# A minibinder along the strand edge of a DUF5678 protein

Our target is a bacterial DUF5678 domain-containing protein: MLTMELPKPLQQEFEQTVQQKFYDHDGMKRAVIEAIELWLATQRQHRIKAEAKTNNQAFENIKAQLERDCFGKWVVIAHGKLQGIGDSLKEVNQLAPEAPDRIVMQVGEHQPKEVDLGWQIAFD

We start from this 85-residue minibinder: MSLRDLLKVLALLETESGEEVEIYLVVPVRQGDREIVAAAVRRGDNTIIYAVEDGRAYPLARVYNLPERVSADFVLDEVARYLRR

Here is the predicted structure of the unmutated complex.
Amino acid sequence: MLTMELPKPLQQEFEQTVQQKFYDHDGMKRAVIEAIELWLATQRQHRIKAEAKTNNQAFENIKAQLERDCFGKWVVIAHGKLQGIGDSLKEVNQLAPEAPDRIVMQVGEHQPKEVDLGWQIAFD
Amino acid sequence: MSLRDLLKVLALLETESGEEVEIYLVVPVRQGDREIVAAAVRRGDNTIIYAVEDGRAYPLARVYNLPERVSADFVLDEVARYLRR
Repeated sequence: MLTMELPKPLQQEFEQTVQQKFYDHDGMKRAVIEAIELWLATQRQHRIKAEAKTNNQAFENIKAQLERDCFGKWVVIAHGKLQGIGDSLKEVNQLAPEAPDRIVMQVGEHQPKEVDLGWQIAFD
Repeated sequence: MSLRDLLKVLALLETESGEEVEIYLVVPVRQGDREIVAAAVRRGDNTIIYAVEDGRAYPLARVYNLPERVSADFVLDEVARYLRR
């Protein structure tokens, strides 16, 4: 059971908002659950973004070596490091299956540009 | 959330790059209480597989330097990984 004391102005605004938005007996409970779910979704998004930044840095640190030694090969970068090398996308796709973010690429002359699309966008 | 809303958001993101974005393999998936929409989004030779859940878009995989479209099986594998997290 979660119990906590809110600052009085916040508690008053919260209670008034719930009363205006919900007419049922469980309005307060629903509002708390919604707020917690939103906060948790935000934390998940932040963790994924942080992992992506780490993986981008790992790629930048090794890209010249990959171009030199692994040209034309497929690689996966996750957990801040090179996870493996293979001859096809299918071969490497199984690497780091639990990673919150994975860079999957065929090594070539052209470098990937930043592709962090939509992480900060919530649909209402 | 509708598929139309996902497409509008993805199209809006394209305006920042000036390159056209191709959205394909849009797959609604339900497992228990979880409802997600997965989509493959391609710009040039780079593809991002997204999952949209609870009004947020999560990149599942960032695939670089692939000139063809990823397969439906690839997208479904990424969704399965996401659902196990």

Let's walk around the site. At its centre, the binder's fourth strand pairs with the target, with binder R62 and Y64 making backbone hydrogen bonds to target R102, V104 and Q106. Earlier in that strand, binder R56 and Y58 lean on the target helix carrying A41, R44 and Q45. The binder's second helix faces target L89, N93 and R102, while its first helix and third strand meet the target's C-terminal stretch, V115 to F123.

Every structure and outcome here is computed, and none is measured in an assay. Each round mutates the best design so far, which I'll call the reference, and is compared with it. Residues are the binder's unless I assign them to the target.

## The second helix and the strand edge

Round 1 is R81N. In terms of binding the target, it is predicted to make the binder superior to the start. On the second helix, R81 hydrogen-bonds to target Q94 and the backbone of target N93, but sits near the positive charge of target R102. Asparagine keeps only the contact with target P97, so relief from repulsion may outweigh the lost bonds. This becomes our reference.

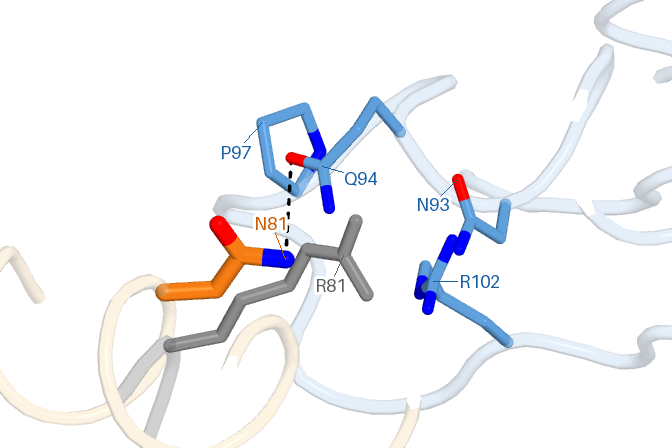
R81N beside target N93, Q94, P97 and R102, with the old side chain gray, the new one orange and target residues blue. Throughout, dashed lines are the polar contacts of just the one model drawn; the description keeps to bonds found in a majority of the models.

Round 2 brings M1E, Y64E and D77G. The predicted verdict: strongly destabilizing for binding. No reliable bound arrangement emerges. M1 and D77 have little to do with the target, whereas the Y64 ring lies against target I103, M105 and P112. A charge on that greasy patch is my suspect, though the mutations aren't separated.

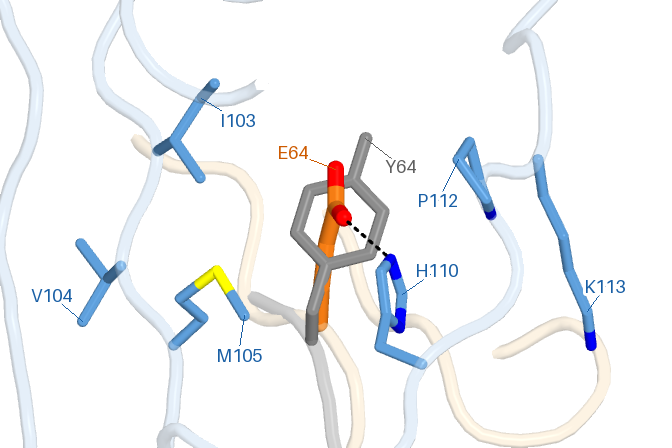
Y64E with target I103, M105 and P112.

Here is the call for round 3, L12H, R56E and F74R: predicted binding is down. Position 12 loses target I121, and position 56 still touches target A41. Arginine at 74 gives up the phenylalanine's contact with target L89 and brings positive charge near target R102. Lost hydrophobic contact and repulsion could both contribute.

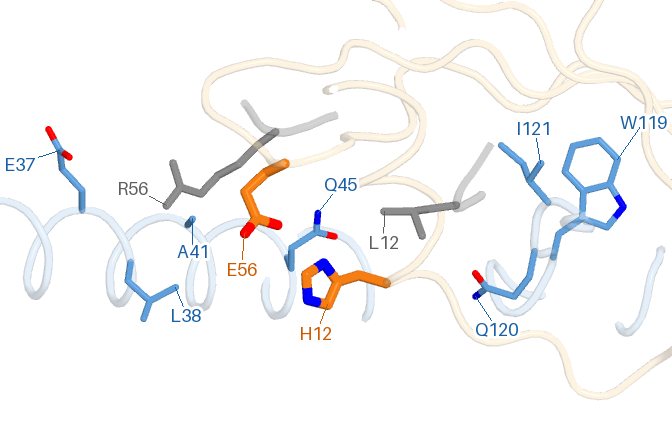
R56E and L12H with target A41, Q45 and I121.

Here's what Y64M does in round 4: it lowers predicted affinity. Methionine preserves the backbone bonds to target V104 and Q106 and still reaches target M105 and P112, but it loses target I103. With the pairing intact, we can infer that the broad aromatic ring adds something a slender, flexible chain can't supply.

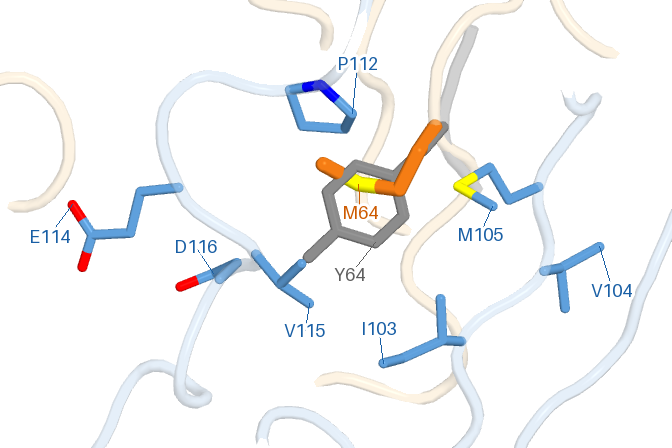
Y64M with target I103, V104, M105 and P112.

In round 5, D5E, R56V and Y64K are expected to leave the binder far inferior to the reference. The complex can't be modelled with confidence. Beforehand, D5 only grazes target F123, and R56 rests on target A41. Lysine seems a poor substitute for the ring on a hydrophobic surface, but we can't apportion the blame.

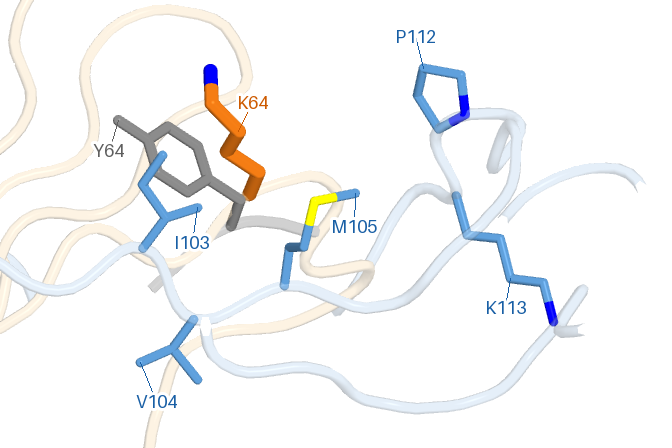
Y64K with target I103, M105, P112 and K113.

Round 6 pairs G55I with E78H. The computed verdict: binding is heavily destabilized. The binder's placement becomes uncertain. E78 forms a salt bridge with target R102, which a mostly neutral histidine would hardly sustain. G55 sits in a loop skimming target I121 and F123, where a branched side chain might strain the backbone.

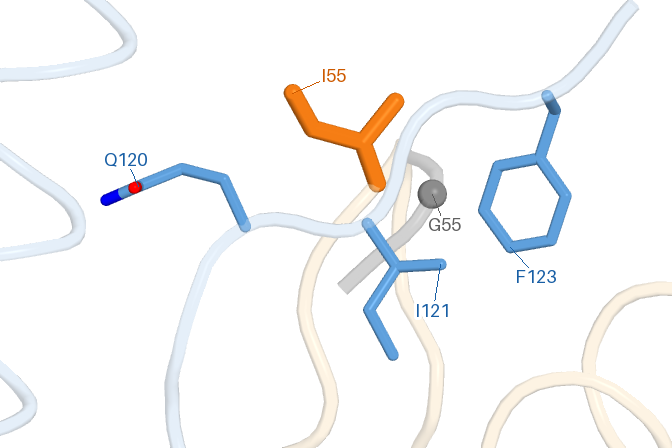
G55I overlaid on the reference pose, near target Q120, I121 and F123.

The call for round 7, E16W, R62Q and R85E: predicted binding is sharply down. We get no dependable complex. In the reference, E16 touches target W119 and R85 bonds to the backbone of target P97 and A99. R62 hydrogen-bonds to target N56 and forms a salt bridge with target D101. Glutamine lacks the charge for that bridge, one plausible cost among several.

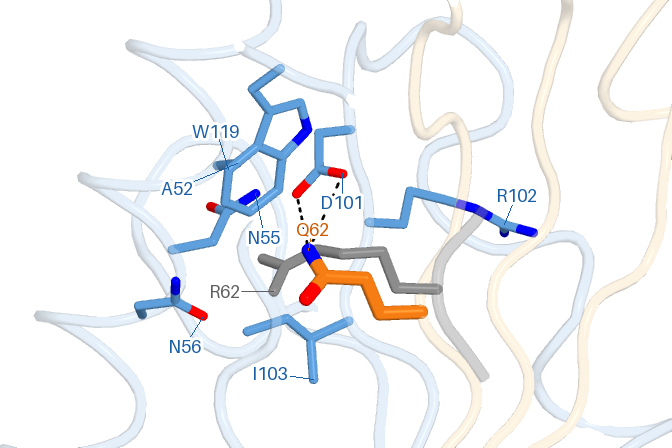
R62Q with target N56, D101 and I103.

What do I48F and Y64V do in round 8? They greatly lower modelled affinity, and the docking is unresolved. I48 only brushes target V115 and L117, and we can't tell how phenylalanine would fit there. Valine suits a strand, but is probably too short to cover the tyrosine's patch.

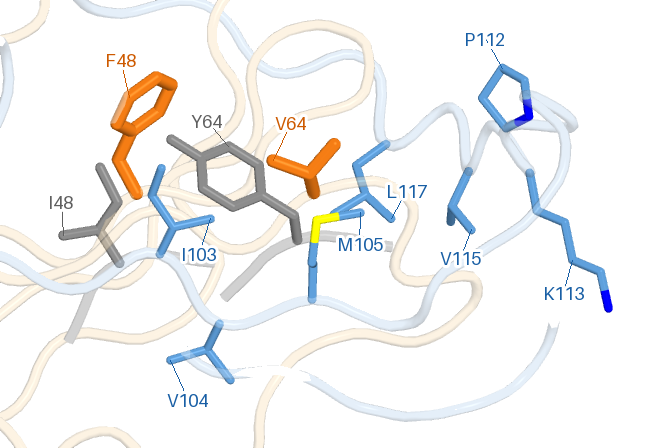
Y64V and I48F with target I103, M105, V115 and L117.

## The flanks of the paired strand

In round 9, I48L, A57P and D77E are predicted to make a binder superior to the reference. All three positions go from glancing contact to something definite. L48 lies against target W119, while P57 meets target F123 and makes a backbone hydrogen bond to target Q45. E77, a carbon longer than aspartate, hydrogen-bonds to target Q94. Although R62 loses its backbone bond to target R102, the three share the credit and enter the reference together.

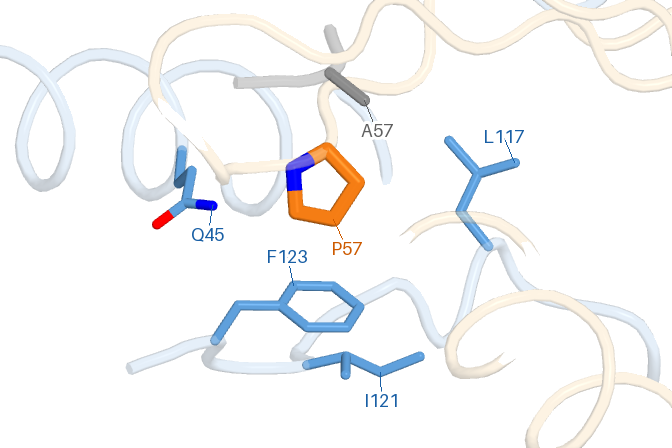
A57P with target Q45, L117, I121 and F123.

Round 10 reverses two charges, with E77K and R85E. The predicted verdict: severely destabilizing for binding. Lysine loses the hydrogen bond to target Q94. Position 85 leaves target A99 and P100 and merely skims target R44 and R47 as the binder shifts. Removing a positive charge near target R102 is apparently not enough to offset all that.

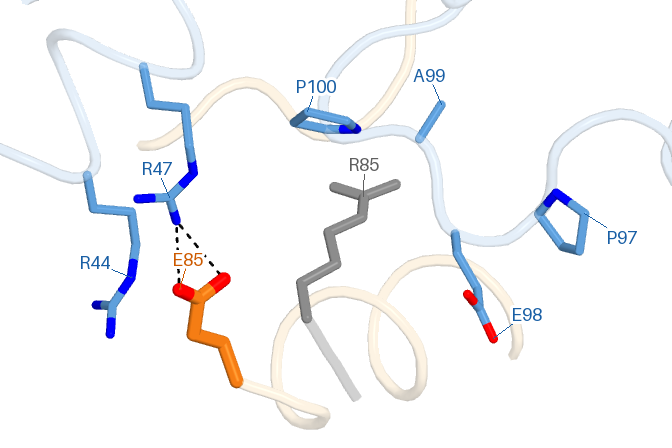
R85E with target R44, R47, A99 and P100.

For L13S and N65R in round 11, the call is that computed binding is far down. No trustworthy pose remains. L13 has only a light touch on target L117, but N65 bonds to the backbone of target Q106 and nestles against target P112. Arginine may be too long for that spot, and serine could also weaken the first helix.

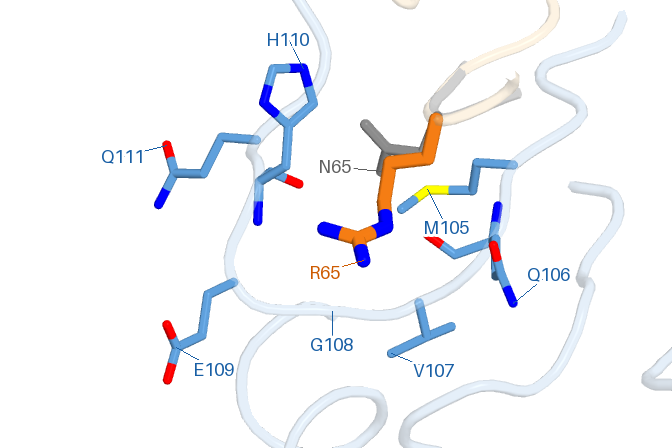
N65R with target Q106, H110 and Q111.

Here's what R43D and N65L do in round 12: they cut predicted affinity steeply. Again the binder can't be placed reliably. Leucine is close to asparagine in size, but its side chain can't hydrogen-bond to target Q106. R43 has no consistent target contact in this reference, though reversing its charge might matter too.

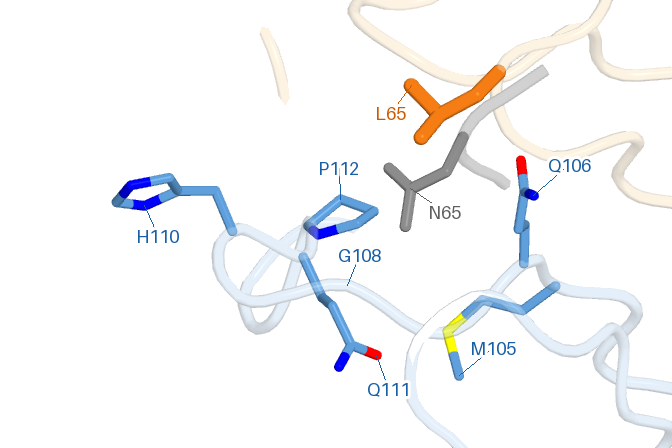
N65L overlaid on the reference pose, near target Q106, H110 and P112.

Round 13, Y64S alone, is expected to make the binder far inferior at engaging the target. By now the tyrosine covers target I103, M105, P112 and V115, and bonds to the backbone of that valine. With serine, no convincing complex forms. Its backbone could still pair in principle, so the missing ring is the likely cause.

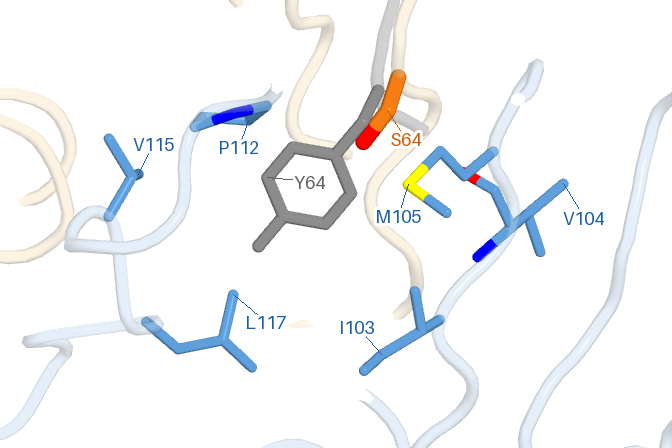
Y64S overlaid on the reference pose, with target I103, M105, P112 and V115.

## Around the target's C-terminal stretch

Round 14 has a single mutation, S17L. The modelled verdict: strongly destabilizing for binding. S17, on the first helix, makes no lasting contact with the target, and the leucine variant has no well-defined pose. The contacts don't explain this one.

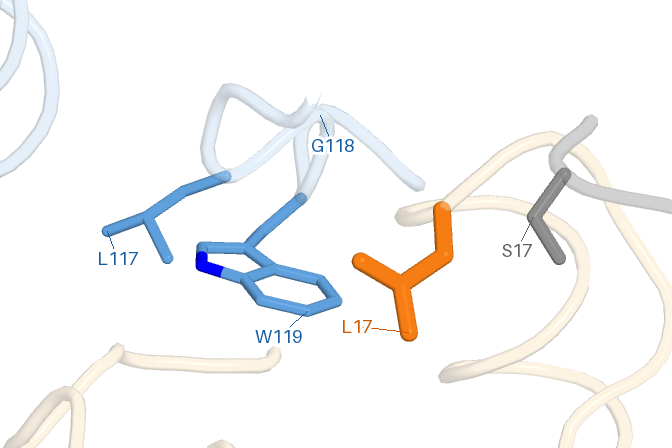
S17L overlaid on the reference pose, near target L117, G118 and W119.

Here is the call for round 15, S17L, Y64M and E78N: predicted binding is down a long way. The bound geometry is uncertain. The first two mutations have each fared badly alone, and asparagine removes the charge that E78 offers target R102. Any of the three could contribute.

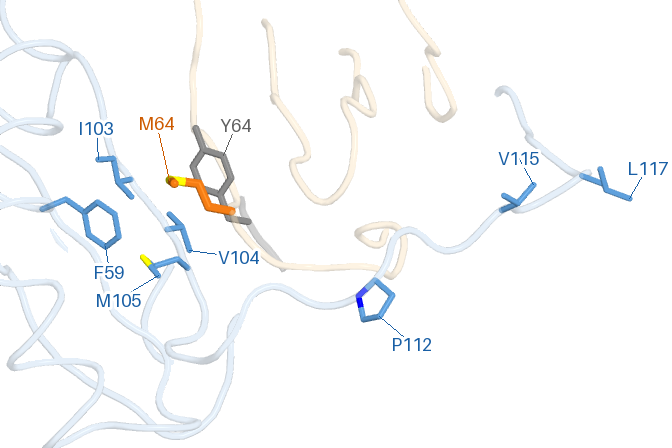
Y64M with target I103, M105, V115 and L117.

What do S17L and R56V do in round 16? They raise predicted affinity. Where R56 only grazes the target helix, valine settles against target A41 and Q45, while L17 just brushes target W119. The binder shifts, bringing V41 onto target W119 and R43 into a salt bridge with target D116.

Notice that only R56V separates this design from round 14, so valine helps when L17 is present, perhaps by letting the binder reseat itself. We don't know what it would do alone. Both mutations go into the reference.

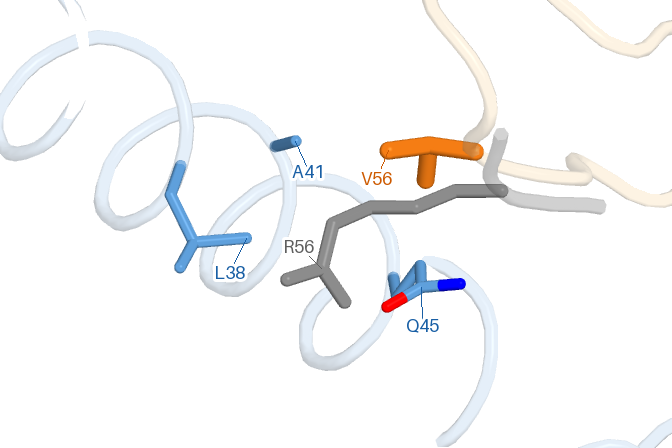
R56V with target L38, A41 and Q45.

In round 17, P59D and E78H give a binder predicted to be far inferior to that reference. P59 fits among target I48, Q120 and F123, whereas aspartate makes only faint contacts. H78 keeps a hydrogen bond to target N93 but loses the salt bridge to target R102. R62 and Y64 also lose bonds to the target's C-terminal stretch, so the damage appears to spread.

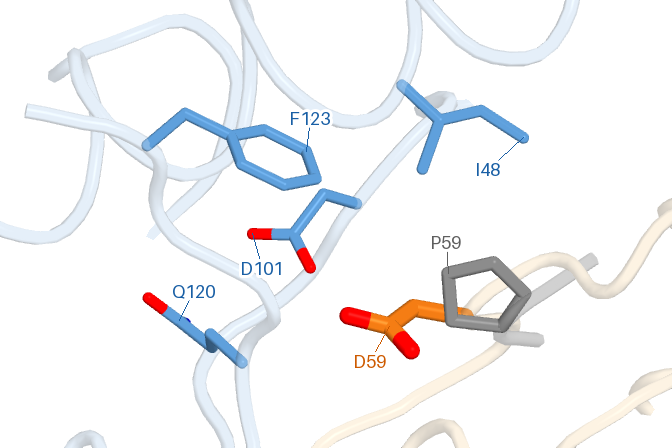
P59D with target I48, Q120 and F123.

Round 18, L48I, restores the starting residue. The computed verdict: destabilizing for binding. Leucine reaches target W119 and Q120, while isoleucine keeps only the tryptophan. P59 and V63 lose packing too, although R62 and E77 gain hydrogen bonds. Since the side chains are isomers, the position of the branch seems to matter.

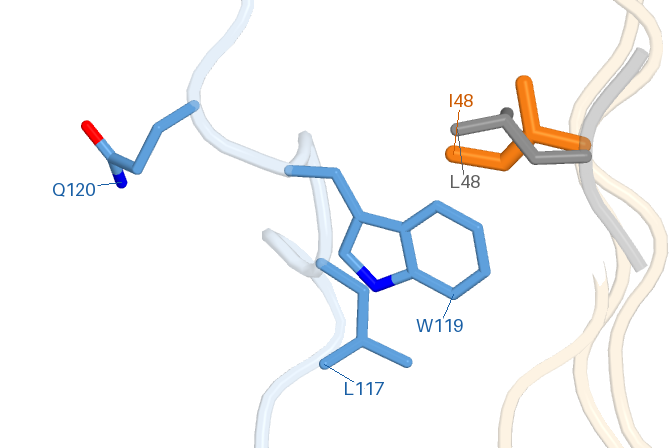
L48I with target L117, W119 and Q120.

The call for round 19, V21G, Y64R and N65G: expected binding is sharply down. No credible pose is found. The glycines strip away the side chain that meets target W119 and the asparagine that bonds to the backbone of target Q106 and H110. Arginine meanwhile puts a charge on the tyrosine's largely nonpolar seat. Each is a plausible cost.

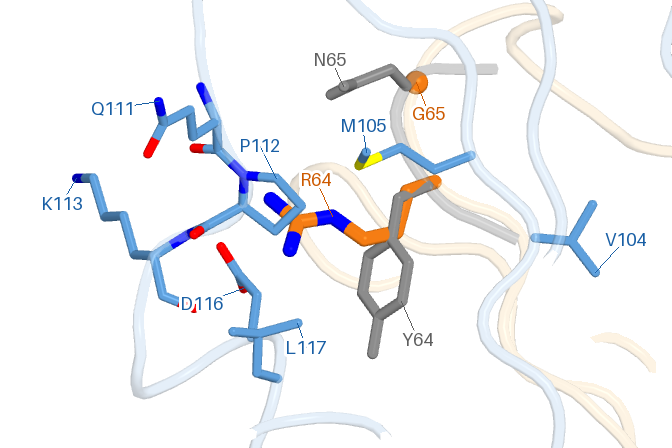
Y64R and N65G overlaid on the reference pose, with target M105, P112, D116 and L117.

## The whole interface

The best design is the one from round 16, carrying S17L, I48L, R56V, A57P, D77E and R81N. Its interface is modelled with confidence, and it is predicted to bind far better than the start.

Here is its sequence: MSLRDLLKVLALLETELGEEVEIYLVVPVRQGDREIVAAAVRRGDNTLIYAVEDGVPYPLARVYNLPERVSADFVLEEVANYLRR

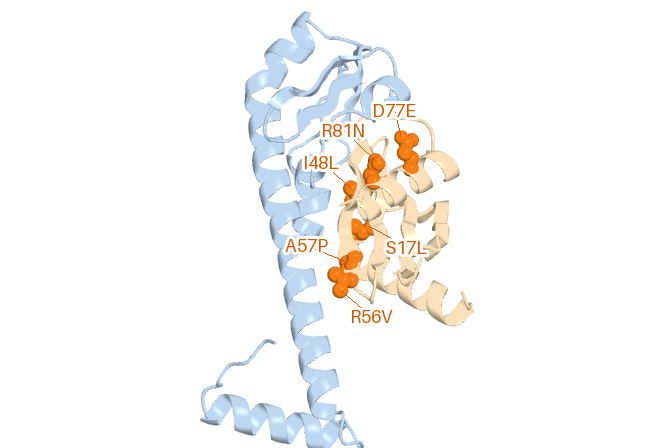
The final complex, with the target pale blue, the binder pale orange and side chains that differ from the start as orange spheres.

So what does this target want? The predictions favor a paired strand with tyrosine at 64, covering target I103, M105 and P112. They prefer leucine to isoleucine at 48, against target W119 and Q120, and neutral asparagine to arginine at 81, near target R102. Single mutations support each of those choices.

With less certainty, since the evidence comes from combinations, they favor compact nonpolar residues early in the strand: valine at 56, accompanied by L17, and prolines at 57 and 59. They also favor a hydrophobic F74 against target L89, and matched polar partners: R62 for target D101, E78 for target R102, E77 for target Q94, and N65 and R85 for the target's backbone.

They argue against shrinking or charging position 64, putting charge into the nonpolar contacts at 59 and 74, and removing the salt bridges at 62 and 78. And since S17L fares so differently alone and with R56V, they favor judging each mutation together with the rest of the design.